Nanobody substitutions against a plant lipid-binding domain

The target is a lipid-binding serum glycoprotein C-terminal domain-containing protein from Mesangiospermae.

Target sequence: AGSMHWVVDKVPDQSLLNTAGWKFIIPRLYWNYPNDDMVLNISMTSSPLMRITSEKIGATINADMIIDVLHGTETVPVACISVVVSASGVVEASGDKVYGTVGLDDFSLSLKWSKIGNFHMSLIQV

Starting nanobody, numbered sequentially along the chain: QVQLVESGGGLVQPGRSLRLSCAASGYSLGYPFLAWYRQAPGKQRELVASIFLLGLIRYADSVKGRFTISRDNGKNTVYLQMNSLKPEDTAVYYCNVGGEEYWGQGTQVTVSS

Co-folded model of the target and the binder:
Amino acid sequence: AGSMHWVVDKVPDQSLLNTAGWKFIIPRLYWNYPNDDMVLNISMTSSPLMRITSEKIGATINADMIIDVLHGTETVPVACISVVVSASGVVEASGDKVYGTVGLDDFSLSLKWSKIGNFHMSLIQV
Amino acid sequence: QVQLVESGGGLVQPGRSLRLSCAASGYSLGYPFLAWYRQAPGKQRELVASIFLLGLIRYADSVKGRFTISRDNGKNTVYLQMNSLKPEDTAVYYCNVGGEEYWGQGTQVTVSS
């Protein structure tokens, strides 16, 4: 096994999230809710910390991700995960357009609270 | 029963490109985790690239900048674009959906001068 490198490509798509698909990522979620639609609610917990050099722009983002399960007619918040993301990229202007690339420098997850027991996200955390 | 079908492997010269595809069949379920693994002769299977929640992408350092993982939006189809291939990329490549413990036959990629 080699070292792993993270890249942020786009905002997560929630259109097909169901607890059944999380069996091997958060087994405790699947165990408690084997087949319920779910939503991830993400909120920034602080202003981004910006890093700016002549060649790169970077940011560190702190956010909370709440896992909501749509169980019957109720929305049940079952866990909150603290997310820290550090990313950087190069931004270029050409004519009237601005474009760039973004790379992930660091990424960490920690459980802030849980109604489904303590867990570590398998396959995602190193 | 979900089945995974990898395709797109082959024999290529160093510096060339290949695009691998993986299609899931049998059970239609959105998966938050999609990945490509590889196993070279005499080595353990290793993660090459993964997508978590369509936006959080991770690459092994050995392929960073050369390989690109992607998926069909809302579907369980995963691609691996492999550019600037090197002999050390030679391996059987496997896709994985949702962290399932089943492994298909894989697709052989051989990079040889």

All structures and binding effects here are computed, and none has been measured.

If Gly30Pro/Phe33Glu is introduced into the starting nanobody, the predicted verdict is a large loss of binding. Both positions are in CDR1. Gly30 only grazes the target's Leu16 and Gly21, while Phe33 rests against its Ile25, Leu123 and Ile124. The mutant cannot be placed reliably on the target. A carboxylate is a poor match for that greasy patch, though proline could also strain the loop.

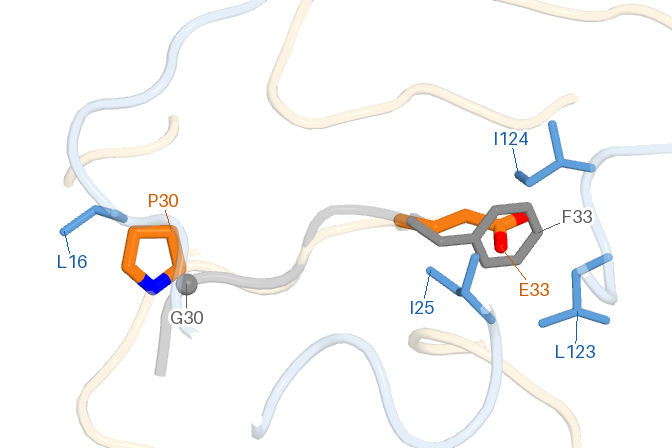
Gly30Pro/Phe33Glu laid onto the earlier pose, with old side chains gray, new ones orange and target residues Leu16, Ile25, Leu123 and Ile124 blue. Only one of the repeated predictions is pictured each time, with dashes for its possible hydrogen bonds; the text follows the consensus of the predictions, so the two can differ.

Judged against the starting design, Leu29Phe/Leu56Ile confers greatly improved predicted binding. In CDR1, residue 29 trades the target's Asn18 for helical Ala20 and Gly21, whose small size plausibly lets a ring lie flat. In CDR2, residue 56 keeps target Trp6 but loses Phe107. Elsewhere, the binder's Gly74 backbone gains a hydrogen bond to target Ser15, and its Tyr102 meets target Phe24. Neither substitution can be credited alone, and both go forward as the running best.

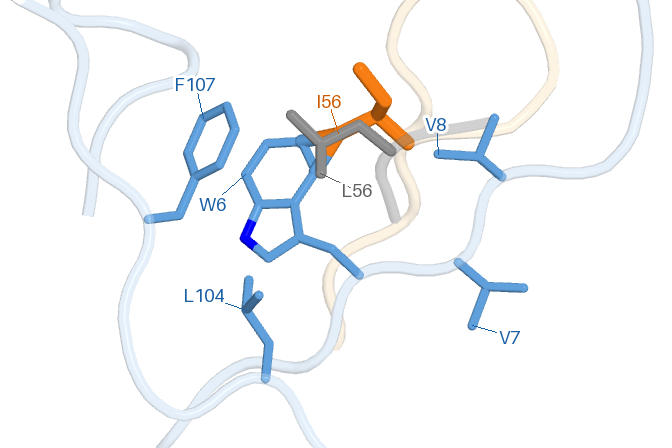
Leu56Ile with target residues Trp6, Val7, Val8, Leu104 and Phe107.

For the Phe33Pro/Gly98Ile mutant, binding probably deteriorates sharply. No dependable complex emerges. Proline removes the ring that covers the target's Ile25, Leu123 and Ile124, and isoleucine adds branched bulk in CDR3, where Gly98 just brushes target Phe24 and Leu123. Lost hydrophobic contact, crowding or both could be responsible.

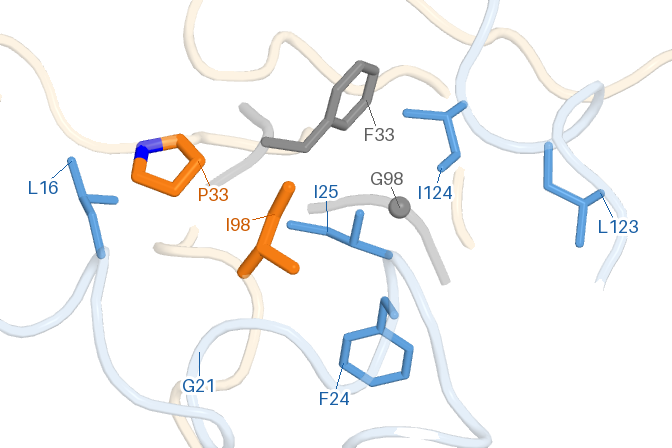
Phe33Pro/Gly98Ile with target residues Phe24, Ile25, Leu123 and Ile124.

Once Phe52Asp/Leu53Phe is made, the binder is expected to grip far more loosely than the running best. In CDR2, Phe52 nestles against the target's Trp22, Ile25 and Ile124, while Leu53 lies at the edge of contact with its Leu16, Leu17, Trp22 and Leu40. The mutant's position is unresolved. Aspartate would be costly to bury among those nonpolar groups, and the larger ring at 53 may not fit.

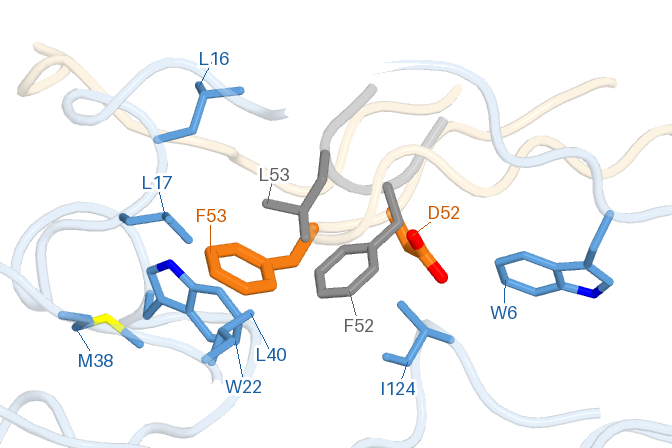
Phe52Asp/Leu53Phe laid onto the earlier pose, with target residues Leu16, Trp22, Leu40 and Ile124.

If Phe52Leu/Arg58Phe is introduced, the computed verdict is severe impairment, with no trustworthy binding mode. Leucine stays hydrophobic but offers the target's Trp22 no flat aromatic face. Arg58, also in CDR2, only skims target Met4 and the tail from Leu123 to Val126, yet replacing it removes a charge and a hydrogen bond donor. Greasiness alone may be insufficient at 52, although the two effects are entangled.

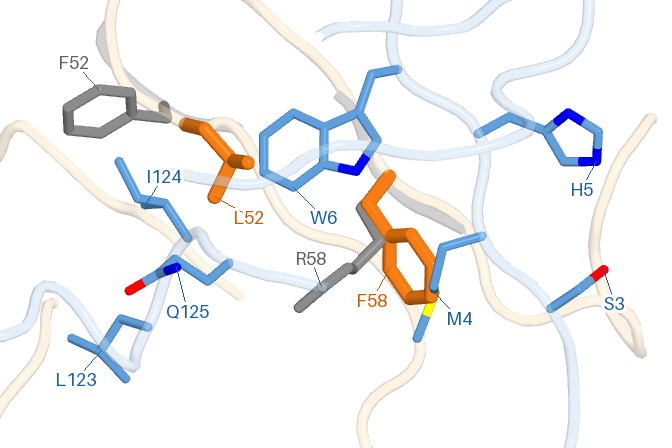
Phe52Leu/Arg58Phe laid onto the earlier pose, with target residues Met4, Trp6, Leu123 and Ile124.

Judged against the running best, Phe52His/Tyr102Phe confers much weaker predicted binding. Its placement is uncertain. CDR3's Tyr102 leans on the target's Phe24, and phenylalanine keeps the ring that could do that job. Suspicion therefore falls more on histidine, which is smaller and more polar than the residue it replaces beside target Trp22, Ile25 and Ile124.

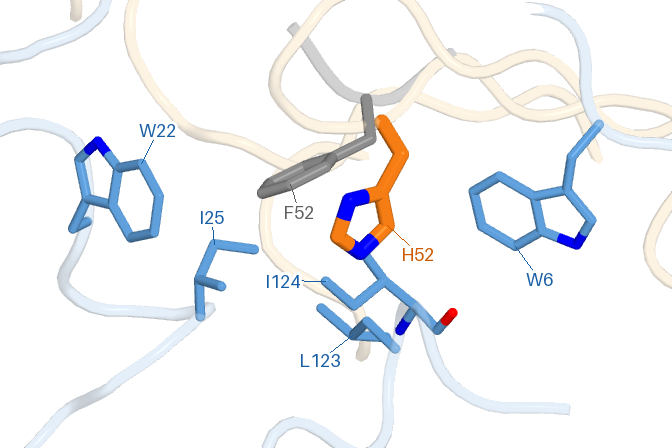
Phe52His laid onto the earlier pose, with target residues Trp22, Ile25, Leu123 and Ile124.

For the Leu54His/Gly55Phe mutant, binding probably persists about unchanged. At CDR2 position 54, histidine keeps leucine's contacts with the target's Lys10 and Pro12 and adds Val11. Residue 55 gives up a main-chain hydrogen bond with target Val7 and lays its new ring against Trp6. The binder's Leu53 also settles onto target Leu16. Gains and losses may simply cancel, and neither substitution is kept.

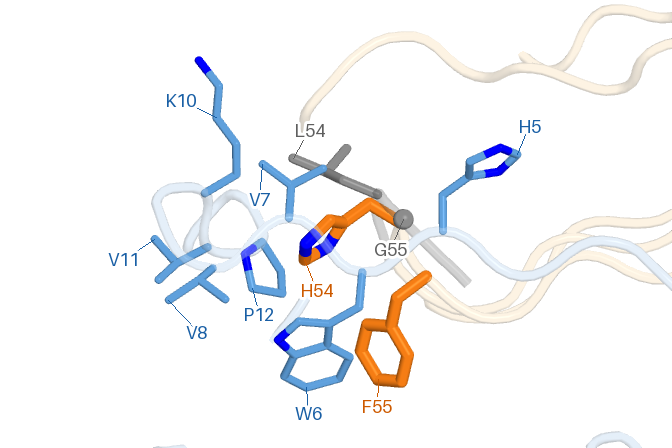
Leu54His/Gly55Phe with target residues Trp6, Val7, Lys10, Val11 and Pro12.

Once Gly98Lys/Glu101Pro is made, the modelled grip is far looser than that of the running best. Both CDR3 residues make only glancing contact with the target's Phe24, and Gly98 also with Leu123, so lost contacts hardly explain why no convincing complex forms. Lysine near hydrophobic groups, or a loop reshaped by losing glycine and gaining proline, are plausible causes.

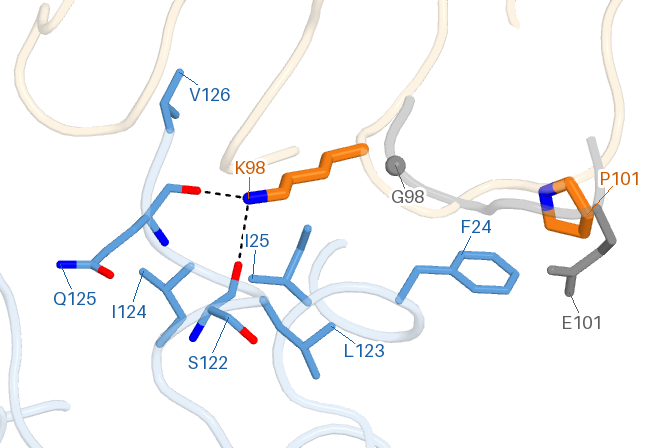
Gly98Lys/Glu101Pro with target residues Phe24, Ile25, Leu123 and Ile124.

If Tyr31Trp/Gly55Tyr is introduced, the predicted verdict is improvement. In CDR1, Tyr31 merely grazes the target's Leu16, Gly21 and Phe24, whereas the broader tryptophan sits properly against Gly21 and Phe24. Residue 55 exchanges its main-chain bond with target Val7 for hydrogen bonds to the backbone of Lys10 and Val11, and lies along Lys10 and Pro12. Tyrosine's hydroxyl offers polar bonding that the earlier phenylalanine could not, but the gain may equally come from Trp31. Both are carried into the new running best.

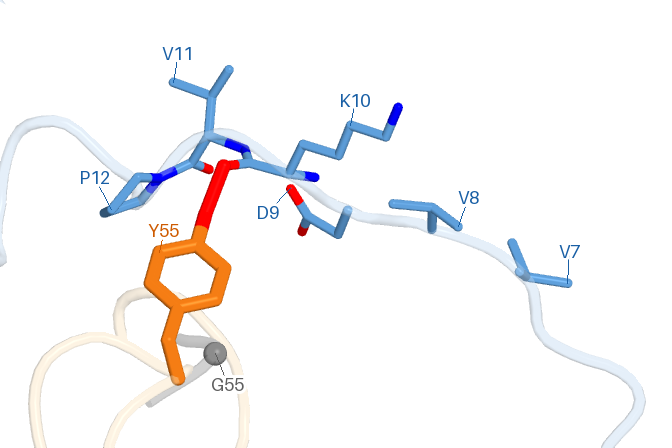
Gly55Tyr with target residues Val7, Asp9, Lys10, Val11 and Pro12.

Judged against the running best, Leu53Pro/Gly98Pro confers greatly diminished binding in the prediction. Leu53 now sits against the target's Pro12 and Trp22, while Gly98 remains at the fringe of its Phe24 and Leu123. The mutant finds no reliable orientation. Proline shortens the reach at 53 and restricts the backbone in both CDR2 and CDR3, so either loop could be distorted.

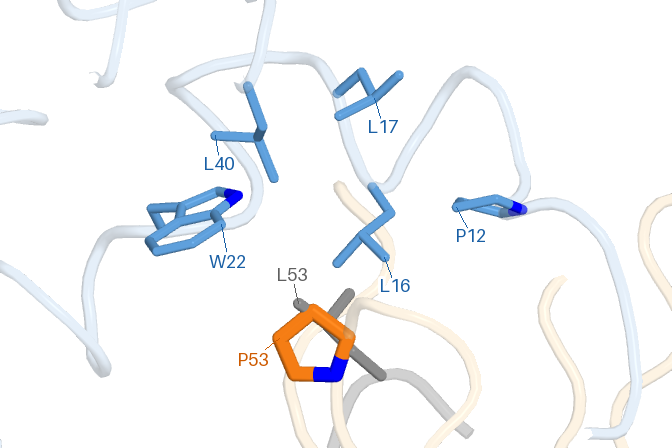
Leu53Pro with target residues Pro12, Leu16, Leu17, Trp22 and Leu40.

For the Phe29Tyr/Pro32Leu mutant, binding probably falls steeply. These CDR1 residues share one stretch of target helix, with Phe29 on Ala20 and Gly21 and Pro32 on Gly21 and Trp22. No credible arrangement remains to inspect. Leucine gives up proline's rigidity and tyrosine adds a hydroxyl, either of which might disturb a close fit.

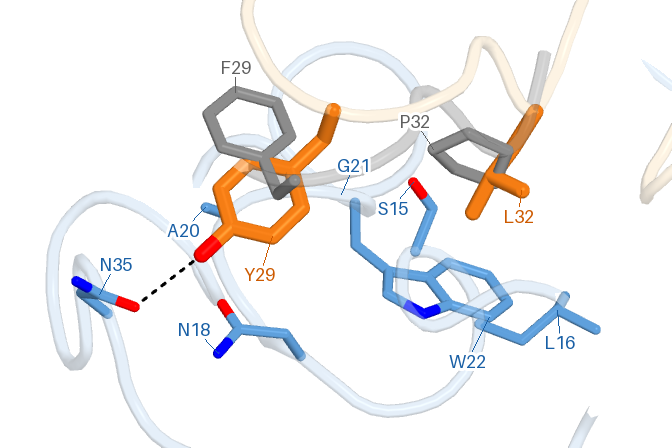
Phe29Tyr/Pro32Leu with target residues Asn18, Ala20, Gly21 and Trp22.

Once Phe29Tyr/Phe52Met is made, the binder is predicted to hold on far more loosely than the running best. Here it shifts on the target. Tyr29 keeps only target Ala20, and Met52 keeps Trp22 but lets go of Ile25 and Ile124. The binder's Trp31 leaves target Gly21, its Tyr55 loses the bond to Lys10, and its Gly30 swaps a main-chain bond with Ser15 for a different hydrogen bond to that residue. New contacts from binder Tyr27 to target Phe24 and binder Pro32 to target Ile25 do not compensate. Flexible methionine may be a poorer anchor than phenylalanine, but Phe29Tyr has now appeared in both this loss and the previous one.

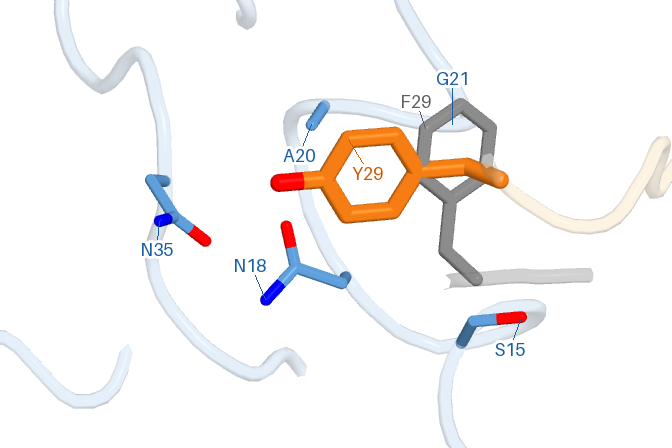
Phe29Tyr with target residues Ser15, Asn18, Ala20 and Gly21.

If Leu54Trp/Arg58Leu is introduced, the computed verdict is major impairment, and the complex is poorly defined. In the running best, Leu54 touches the target's Pro12 and Arg58 hydrogen bonds to the backbone of its Ile124. Leucine's side chain cannot supply that bond. Tryptophan may also be too large at 54, where histidine was accommodated in an earlier background.

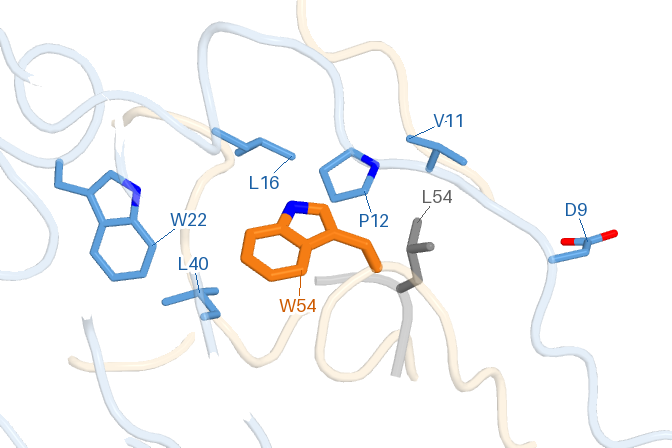
Leu54Trp with target residues Asp9, Val11, Pro12, Leu16 and Trp22.

Judged against the running best, Phe33Gly/Phe52Tyr is expected to bind much more weakly. The two original rings share the target's Ile25 and Ile124, and with both changed the binder has no well-supported position. Glycine strips away the side chain at 33, while tyrosine brings a hydroxyl into nonpolar surroundings. The deletion could be enough alone, so this says little about tyrosine at 52.

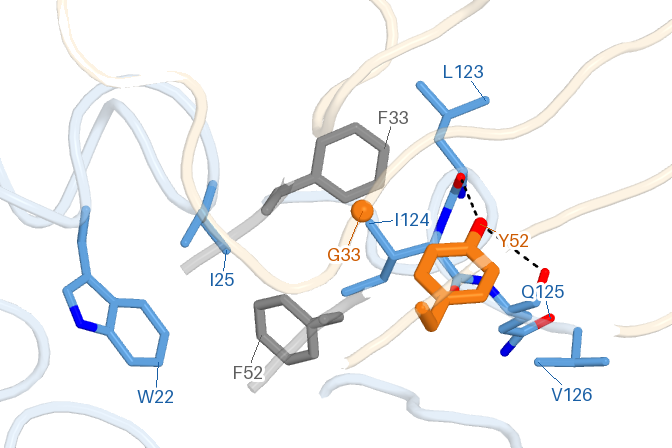
Phe33Gly/Phe52Tyr with target residues Trp22, Ile25, Leu123 and Ile124.

For the Phe52Ile/Leu53Ile mutant, binding probably deteriorates heavily. Phe52 normally spans the target's Trp22, Ile25 and Ile124, with Leu53 alongside on Pro12 and Trp22. The mutant yields no believable fit. Both replacements are hydrophobic but branch close to the backbone, which suggests that shape and reach matter around Trp22.

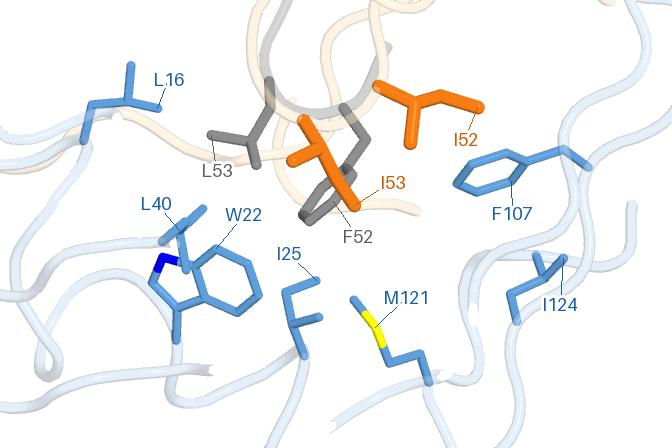
Phe52Ile/Leu53Ile with target residues Leu16, Trp22, Ile25, Leu40 and Ile124.

Once Phe29Gly/Val97Leu is made, the predicted grip is looser than that of the running best. Gly29 abandons the target's Ala20 and Gly21 and only brushes Ser15, while the binder's Tyr27 takes over the vacated spot. In CDR3, Leu97 contacts target Phe24 just as valine did. Further off, the binder loses Phe52's contact with target Ile25, Tyr55's bond to Lys10 and Arg58's bond to Ile124. Tyr27 may cushion the loss of the ring, though Leu97 could contribute to the wider loosening.

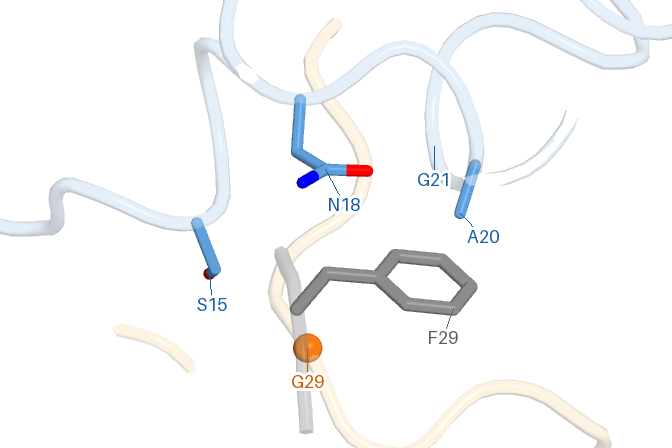
Phe29Gly with target residues Ser15, Asn18, Ala20 and Gly21.

The best design overall is Leu29Phe/Tyr31Trp/Gly55Tyr/Leu56Ile, which has a confidently modelled interface and is predicted to bind far better than the start.

Final sequence: QVQLVESGGGLVQPGRSLRLSCAASGYSFGWPFLAWYRQAPGKQRELVASIFLLYIIRYADSVKGRFTISRDNGKNTVYLQMNSLKPEDTAVYYCNVGGEEYWGQGTQVTVSS

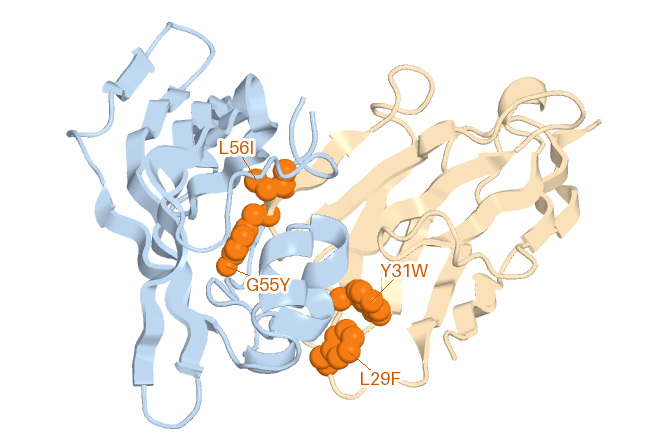
The whole final complex, with the target pale blue, the binder pale orange and the side chains that differ from the start as orange spheres.

The predictions favor a binder that covers the target's Ala20 to Ile25 helix and the neighboring Leu123 and Ile124 with well-fitted hydrophobic groups. Binder Phe33 and Phe52 appear central, since every mutant replacing either fares far worse, although always with a second substitution. Around them, the favored residues are phenylalanine at 29 over target Ala20 and Gly21, tryptophan at 31 against Gly21 and Phe24, proline at 32 and leucine at 53 beside Trp22, and isoleucine at 56 near Phe107. Binder Val97 and Tyr102 add further cover for target Phe24.

At the edges, the predictions favor hydrogen bonds, mostly to the target's backbone. Binder Tyr55 bonds to Lys10 and Val11, Arg58 to Ile124, framework Asn73 to Val11 and Asp13, and Gly30 and Gly74 to Ser15. The changes to avoid, on this paired evidence, are charged, polar or non-aromatic residues at 33 and 52, tyrosine or glycine at 29, a reshaped side chain at 53, hydrophobic replacements for Arg58, and bulk or proline in place of Gly98.